The target is an NmrA-like domain-containing protein from Bacteroidota.

Target sequence: MLSSVGAGSAIENGPIKGLYHIEKLYSELEHTSVVFLRAGYFYINFFSDIPLIKNAGILGANYPGNTEVPLVHPKDIAKAAAAELLENSEGHTIKYIVSDLRPASDFAQVFGNAIEKPRLPWVEFKDDEALNGMLQAGLPQEMAELYTEMGRGLRTGIVQKDFIEHGALVKGTTRLEDFSEEFAEVFNS

Starting minibinder sequence: QSFFDFFFFFYRYQKREVERYLREYLEEKGADPDDEDLKRGIERFLRFLFLSFFFGFSAFALLFLR

Modelled complex:
Amino acid sequence: MLSSVGAGSAIENGPIKGLYHIEKLYSELEHTSVVFLRAGYFYINFFSDIPLIKNAGILGANYPGNTEVPLVHPKDIAKAAAAELLENSEGHTIKYIVSDLRPASDFAQVFGNAIEKPRLPWVEFKDDEALNGMLQAGLPQEMAELYTEMGRGLRTGIVQKDFIEHGALVKGTTRLEDFSEEFAEVFNS
Amino acid sequence: QSFFDFFFFFYRYQKREVERYLREYLEEKGADPDDEDLKRGIERFLRFLFLSFFFGFSAFALLFLR
């Protein structure tokens, strides 16, 4: 089962709380072997920030630049899934799939360098500013509220707590700099 | 509906990329991704990826393995 960092609780984890409930449901199956793959934040979601960069010259969210965020590339998820499909796991197990662990200020620095905007800043929005920005971008109210809640959970560390307590192992190999080449290709297209 | 068009475009793109990598890694390990047990496992993984989009709307996706 592919799950998420932060799925160990339903508190302040925004959209991740749905995965918490699904994990709880599947953990109660007695005759099924389940592997929960808890993934980081997908690199490809950064593509949704391209309009913000082009229109306002910034990156940002409702968490400060020193917030450590676990990240994952889809290919590292696929590699982990292939390994589990070839193994006969028994019972219910949890594995973390993280390709990199980086502060948010690195998103601005690394993507900024890749797109030839080396002064691209990370801007911390207030929660209401992040919510309103997402609503203006066209997100439905409930989705914008969930992503604002996730940003609070990242700011407070509650989303990352589970991963950190299990040793913060970065088993994926695709670093933020590696992905930034893909990011720049989409940005310039 | 431009928001939904954007979502479904990225979801379909992500699903195809994840499936391509998954099949590639299985072949690299000497497995046949068209073997019926592996094919069913791949289909279940991709189904939970779709469900993760609806429940989470984030980068986080769901894999159910048996």

All structures and changes in binding described here are computed predictions, not measurements.

## Design 1

The binder substitutions L22→K + A61→R are predicted to be strongly deleterious and are not kept. In helix 1, L22 packs against target A78, A81, A82 and L85, while loop residue A61 only grazes target L2. The variant has no reliable pose. Placing a charge on that nonpolar patch is a plausible cause, but the two effects cannot be separated.

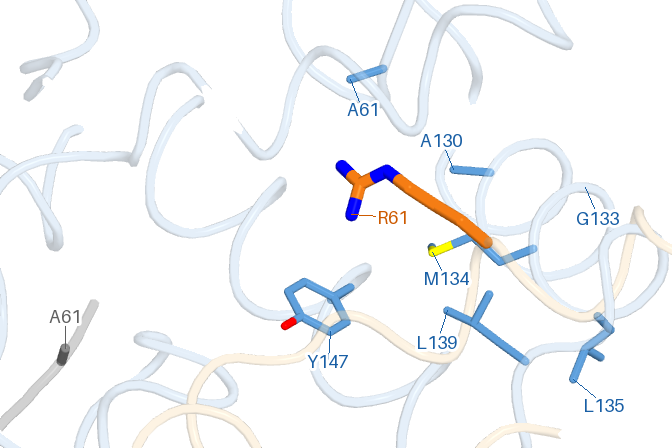
A61→R overlaid on the parent pose near target M134, L139 and Y147, with the old side chain gray, the new one orange and target residues blue. Dashes in these pictures mark polar contacts in a single prediction; the text follows the consensus of the predictions, so the two can differ.

## Design 2

F3→P + L22→Q is predicted to diminish binding, so the parent sequence stands. Binder F3 rests on target L139, and the variant cannot be placed with confidence. Proline may disturb the start of helix 1, and glutamine again brings a polar group to the nonpolar patch at L22.

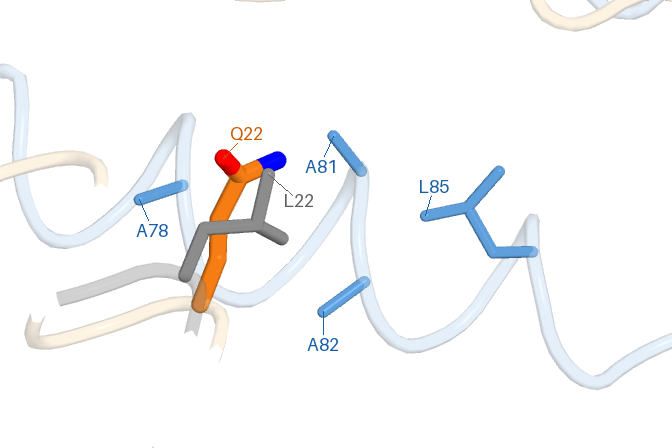
L22→Q with target A78, A81, A82 and L85.

## Design 3

F60→M is predicted to be neutral and is not adopted. This binder loop residue trades packing on target Y41 for packing and a backbone hydrogen bond with target L2, apparently an even exchange.

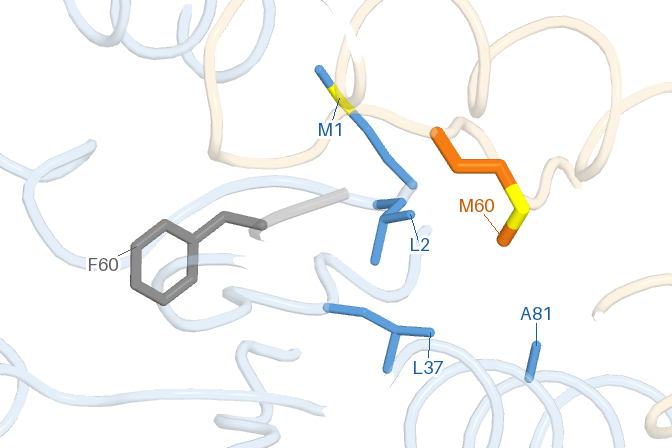
F60→M near target M1, L2 and L37, with the old binder overlaid on the new pose.

## Design 4

Q14→F is predicted to boost binding and becomes the parent sequence. In helix 1, the glutamine contacts target I44; the phenylalanine reaches F42 and P74 as well, probably filling this hydrophobic surface better. The pose shifts, bringing binder F53 onto target F42 and taking binder F45 off target I77.

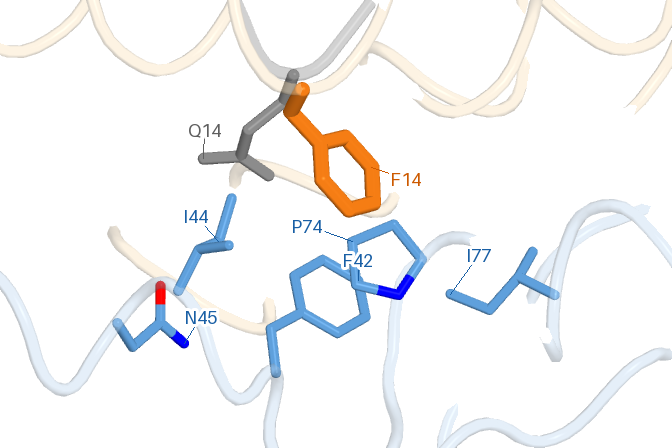
Q14→F with target F42, I44 and P74.

## Design 5

A predicted benefit follows from F10→N, which is carried forward. In the parent, this helix 1 phenylalanine hardly reaches target I44, whereas asparagine packs on target F47 and hydrogen-bonds to S48. A small polar group seems more useful here than a poorly engaged ring. As the pose moves, binder F54 and F57 also gain contact with target M143 and V159, respectively.

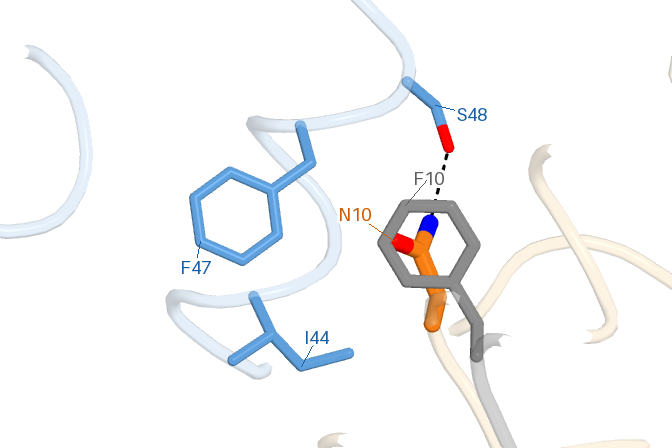
F10→N with target I44, F47 and S48.

## Design 6

F6→M is predicted to be beneficial and joins the parent sequence. One turn before N10, methionine keeps the ring's contact with target P51 and adds S48, perhaps because a flexible chain fits the surface more closely. Binder F3 gains target M143, and binder E17 settles on target P74, though close to the like charge of target E182.

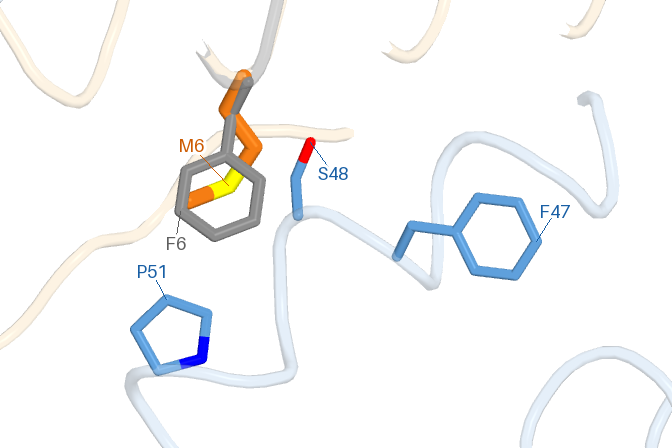
F6→M with target F47, S48 and P51.

## Design 7

Together, Y13→W + Y21→I are predicted to diminish binding, and both are discarded. Binder Y13 packs on target I44 and F47 and hydrogen-bonds to E182; tryptophan retains only I44. Further along helix 1, isoleucine keeps the contact with target K75 and adds A78. The pose shifts and binder N10 loses its bond to target S48. The lost hydrogen bonds may explain the decline, though neither substitution is isolated.

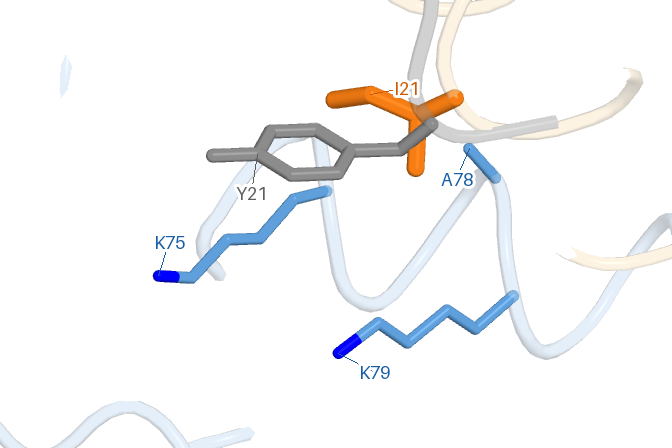
Y21→I with target K75, A78 and K79.

## Design 8

Y21→W + F53→V is predicted to be highly deleterious and is dropped. Binder Y21 lies against target K75, and F53, in helix 2, covers target F42 and I44. No dependable pose emerges for the variant. Valine may be too short for that surface, or tryptophan too bulky beside K75.

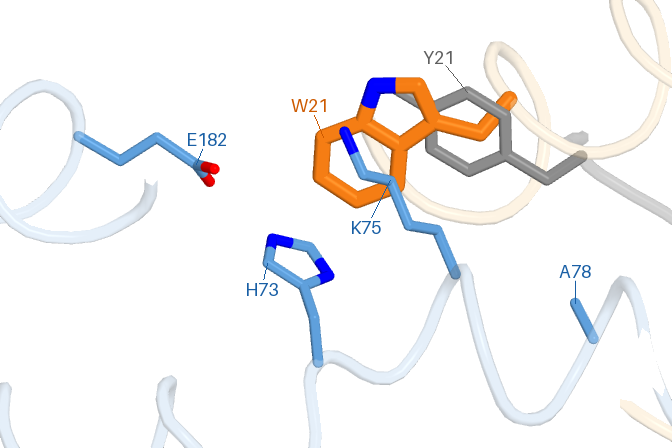
Y21→W with target H73, K75 and A78.

## Design 9

With V18→Y + S52→T, predicted binding falls sharply, and the parent sequence is retained. Binder V18 sits on target P74, but the larger tyrosine lies on I77, A78 and A81. In helix 2, S52 packs on target L2 and hydrogen-bonds to its backbone, while threonine makes no stable contact. The pose shifts, pulling binder L22 off target L85 and binder F45 off target A81. Crowding at 18, the missing bond at 52, or both could be responsible.

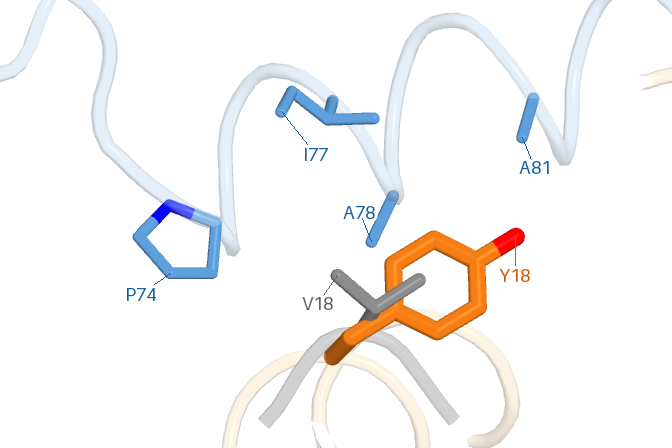
V18→Y with target P74, I77, A78 and A81.

## Design 10

S52→K is predicted to be deleterious and is not kept. Lysine still touches target L2 but loses the backbone hydrogen bond, and in the shifted pose binder F54 leaves target M143. Since threonine also fails to form this bond, the site appears to suit a small, unbranched hydroxyl side chain.

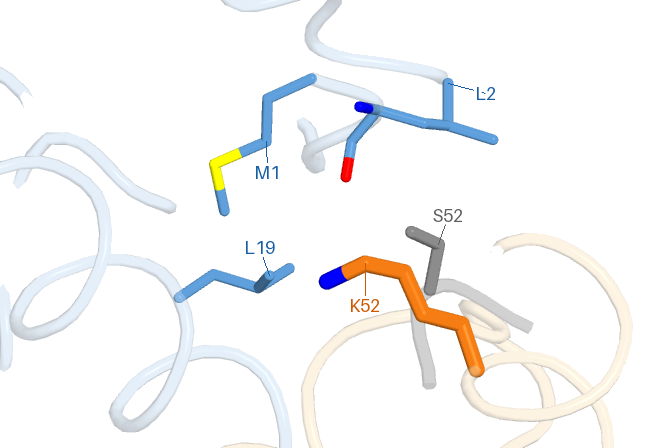
S52→K with target M1, L2 and L19.

## Design 11

L22→E is predicted to diminish binding greatly, leaving the parent sequence unchanged. Leucine packs on target A81, A82 and L85, whereas glutamate touches only A78. The pose moves, and binder F54 and F55 lose target M143 and L19, respectively. This single substitution supports the inference from the lysine and glutamine designs that the patch needs a hydrophobic partner.

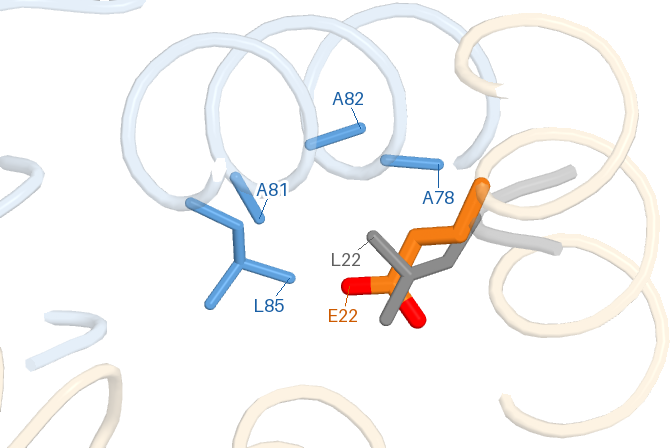
L22→E with target A78, A81, A82 and L85.

## Design 12

Y25→L leaves predicted binding about the same, and tyrosine stays. At this helix 1 position, leucine keeps target K79 and exchanges A82 for A78, while binder L38 loses target L85 and L86. The aromatic ring seems dispensable when another hydrophobic group takes its place.

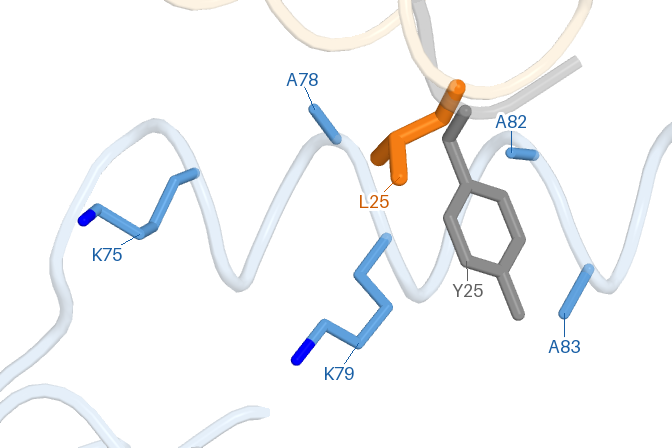
Y25→L with target A78, K79 and A82.

## Design 13

Y13→R + F48→Q is predicted to boost binding, and both enter the parent sequence. Arginine preserves the packing on target I44 and F47 and replaces the hydrogen bond to E182 with a salt bridge. In helix 2, F48 scarcely meets target Y26, but glutamine packs on it and forms a hydrogen bond. Binder A59 and F60 also gain target Y41 and Y147, respectively. Both new side chains suit their partners chemically, so the credit may belong to either or both.

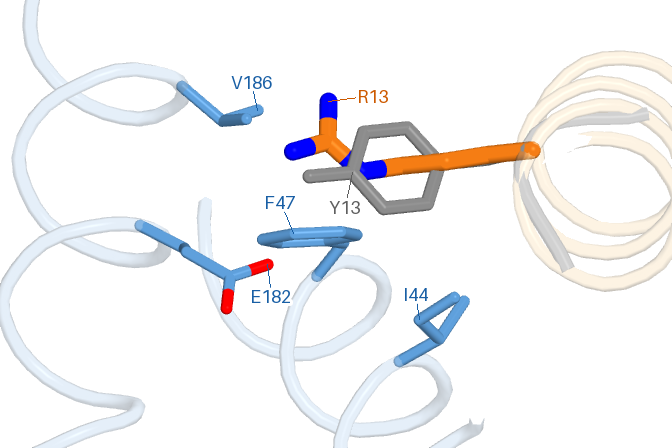
Y13→R with target I44, F47 and E182.

## Design 14

The predicted effect of E17→Q is neutral, so it is not carried forward. This helix 1 residue stays on target P74 and swaps its like-charge approach to target E182 for a hydrogen bond. The contacts look more favorable and do not explain the lack of gain.

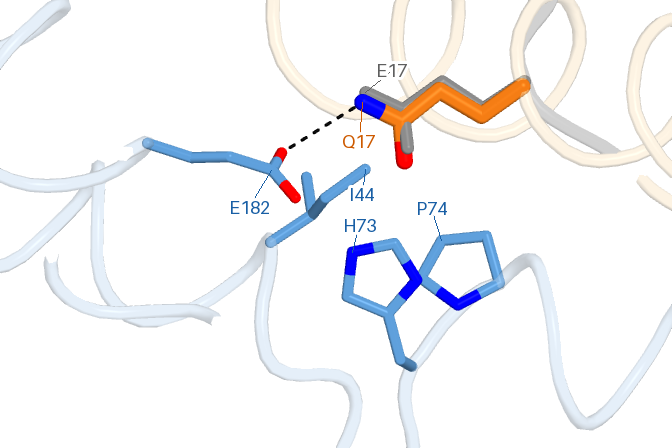
E17→Q with target P74 and E182.

## Design 15

L62→K is predicted to make little difference and is not adopted. The loop leucine packs on target S48 and P51, while lysine only brushes S48 and D49, and binder A59 loses target Y41. These contacts appear to contribute little.

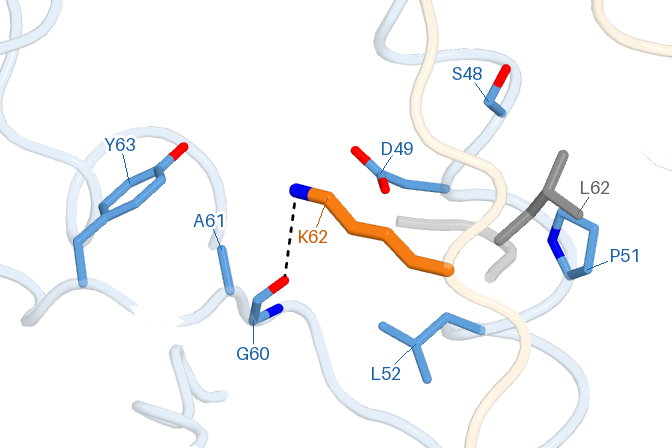
L62→K with target S48, D49 and P51.

## Design 16

F14→S is predicted to be severely deleterious, and phenylalanine remains. The ring now spans target L2, F42, I44, P74 and I77, of which serine keeps only F42. Binder S52 also loses its hydrogen bond to target L2. As with the original glutamine, a smaller polar side chain probably leaves this hydrophobic site underfilled.

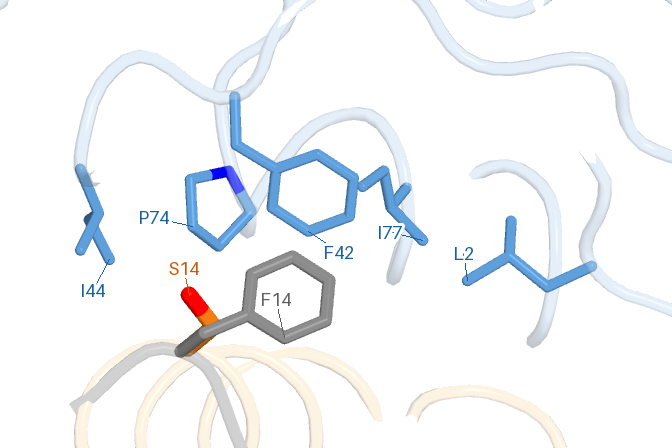
F14→S with target L2, F42, I44, P74 and I77.

## Design 17

E17→I + A61→K is predicted to be neutral, and neither is kept. Isoleucine packs on target P74 and K75 and removes the charge near E182, again without a gain. In the binder loop, alanine barely reaches target S48, D49 and G60, and lysine is just as loosely placed near target Y41, M134 and Y147. Tolerance of lysine here suggests that L22→K was the larger problem in design 1.

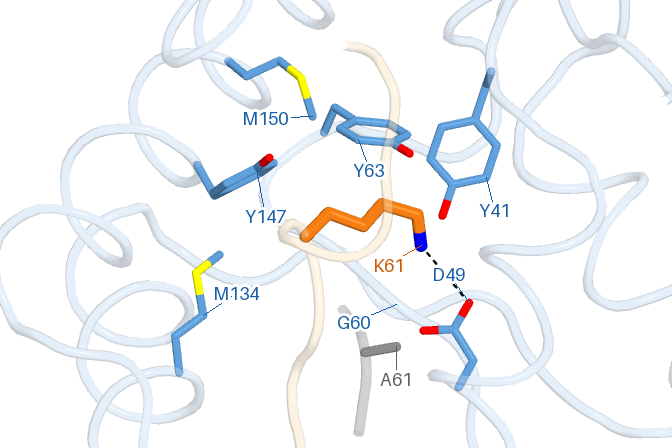
A61→K near target Y41, M134 and Y147, with the old binder overlaid on the new pose.

## What the predictions favor

The best design is design 13, carrying F6→M + F10→N + Y13→R + Q14→F + F48→Q. It has a confidently modelled interface and is predicted to bind far better than the starting sequence.

Final sequence: QSFFDMFFFNYRRFKREVERYLREYLEEKGADPDDEDLKRGIERFLRQLFLSFFFGFSAFALLFLR

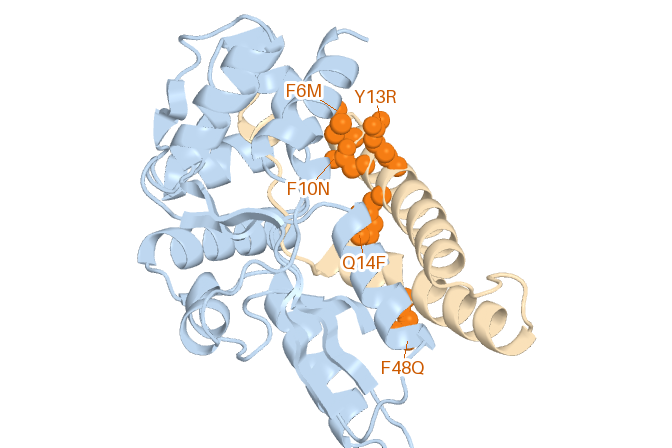
The final complex, with the target pale blue, the binder pale orange and side chains that differ from the start as orange spheres.

The predictions favor hydrophobic anchors on binder helix 1: a large ring at 14 against target F42, I44, P74 and I77, and leucine at 22 against target A81, A82 and L85. Methionine at 6 does better than phenylalanine. Binder F55 and F57 also pack extensively, around target L19 and Y41 respectively, but are untested.

Polar side chains are favored where they have a partner: asparagine at binder position 10 for target S48, serine at 52 for the target L2 backbone and, supported only as a pair, arginine at 13 for target E182 and glutamine at 48 for target Y26. Binder positions 17, 25, 60, 61 and 62 tolerate the neutral changes described without a predicted gain.

The predictions argue against polar or charged residues at binder position 22, a small polar residue at 14 and replacing S52. Changes at 3, 18, 21 and 53 call for caution, although they appear only in deleterious pairs.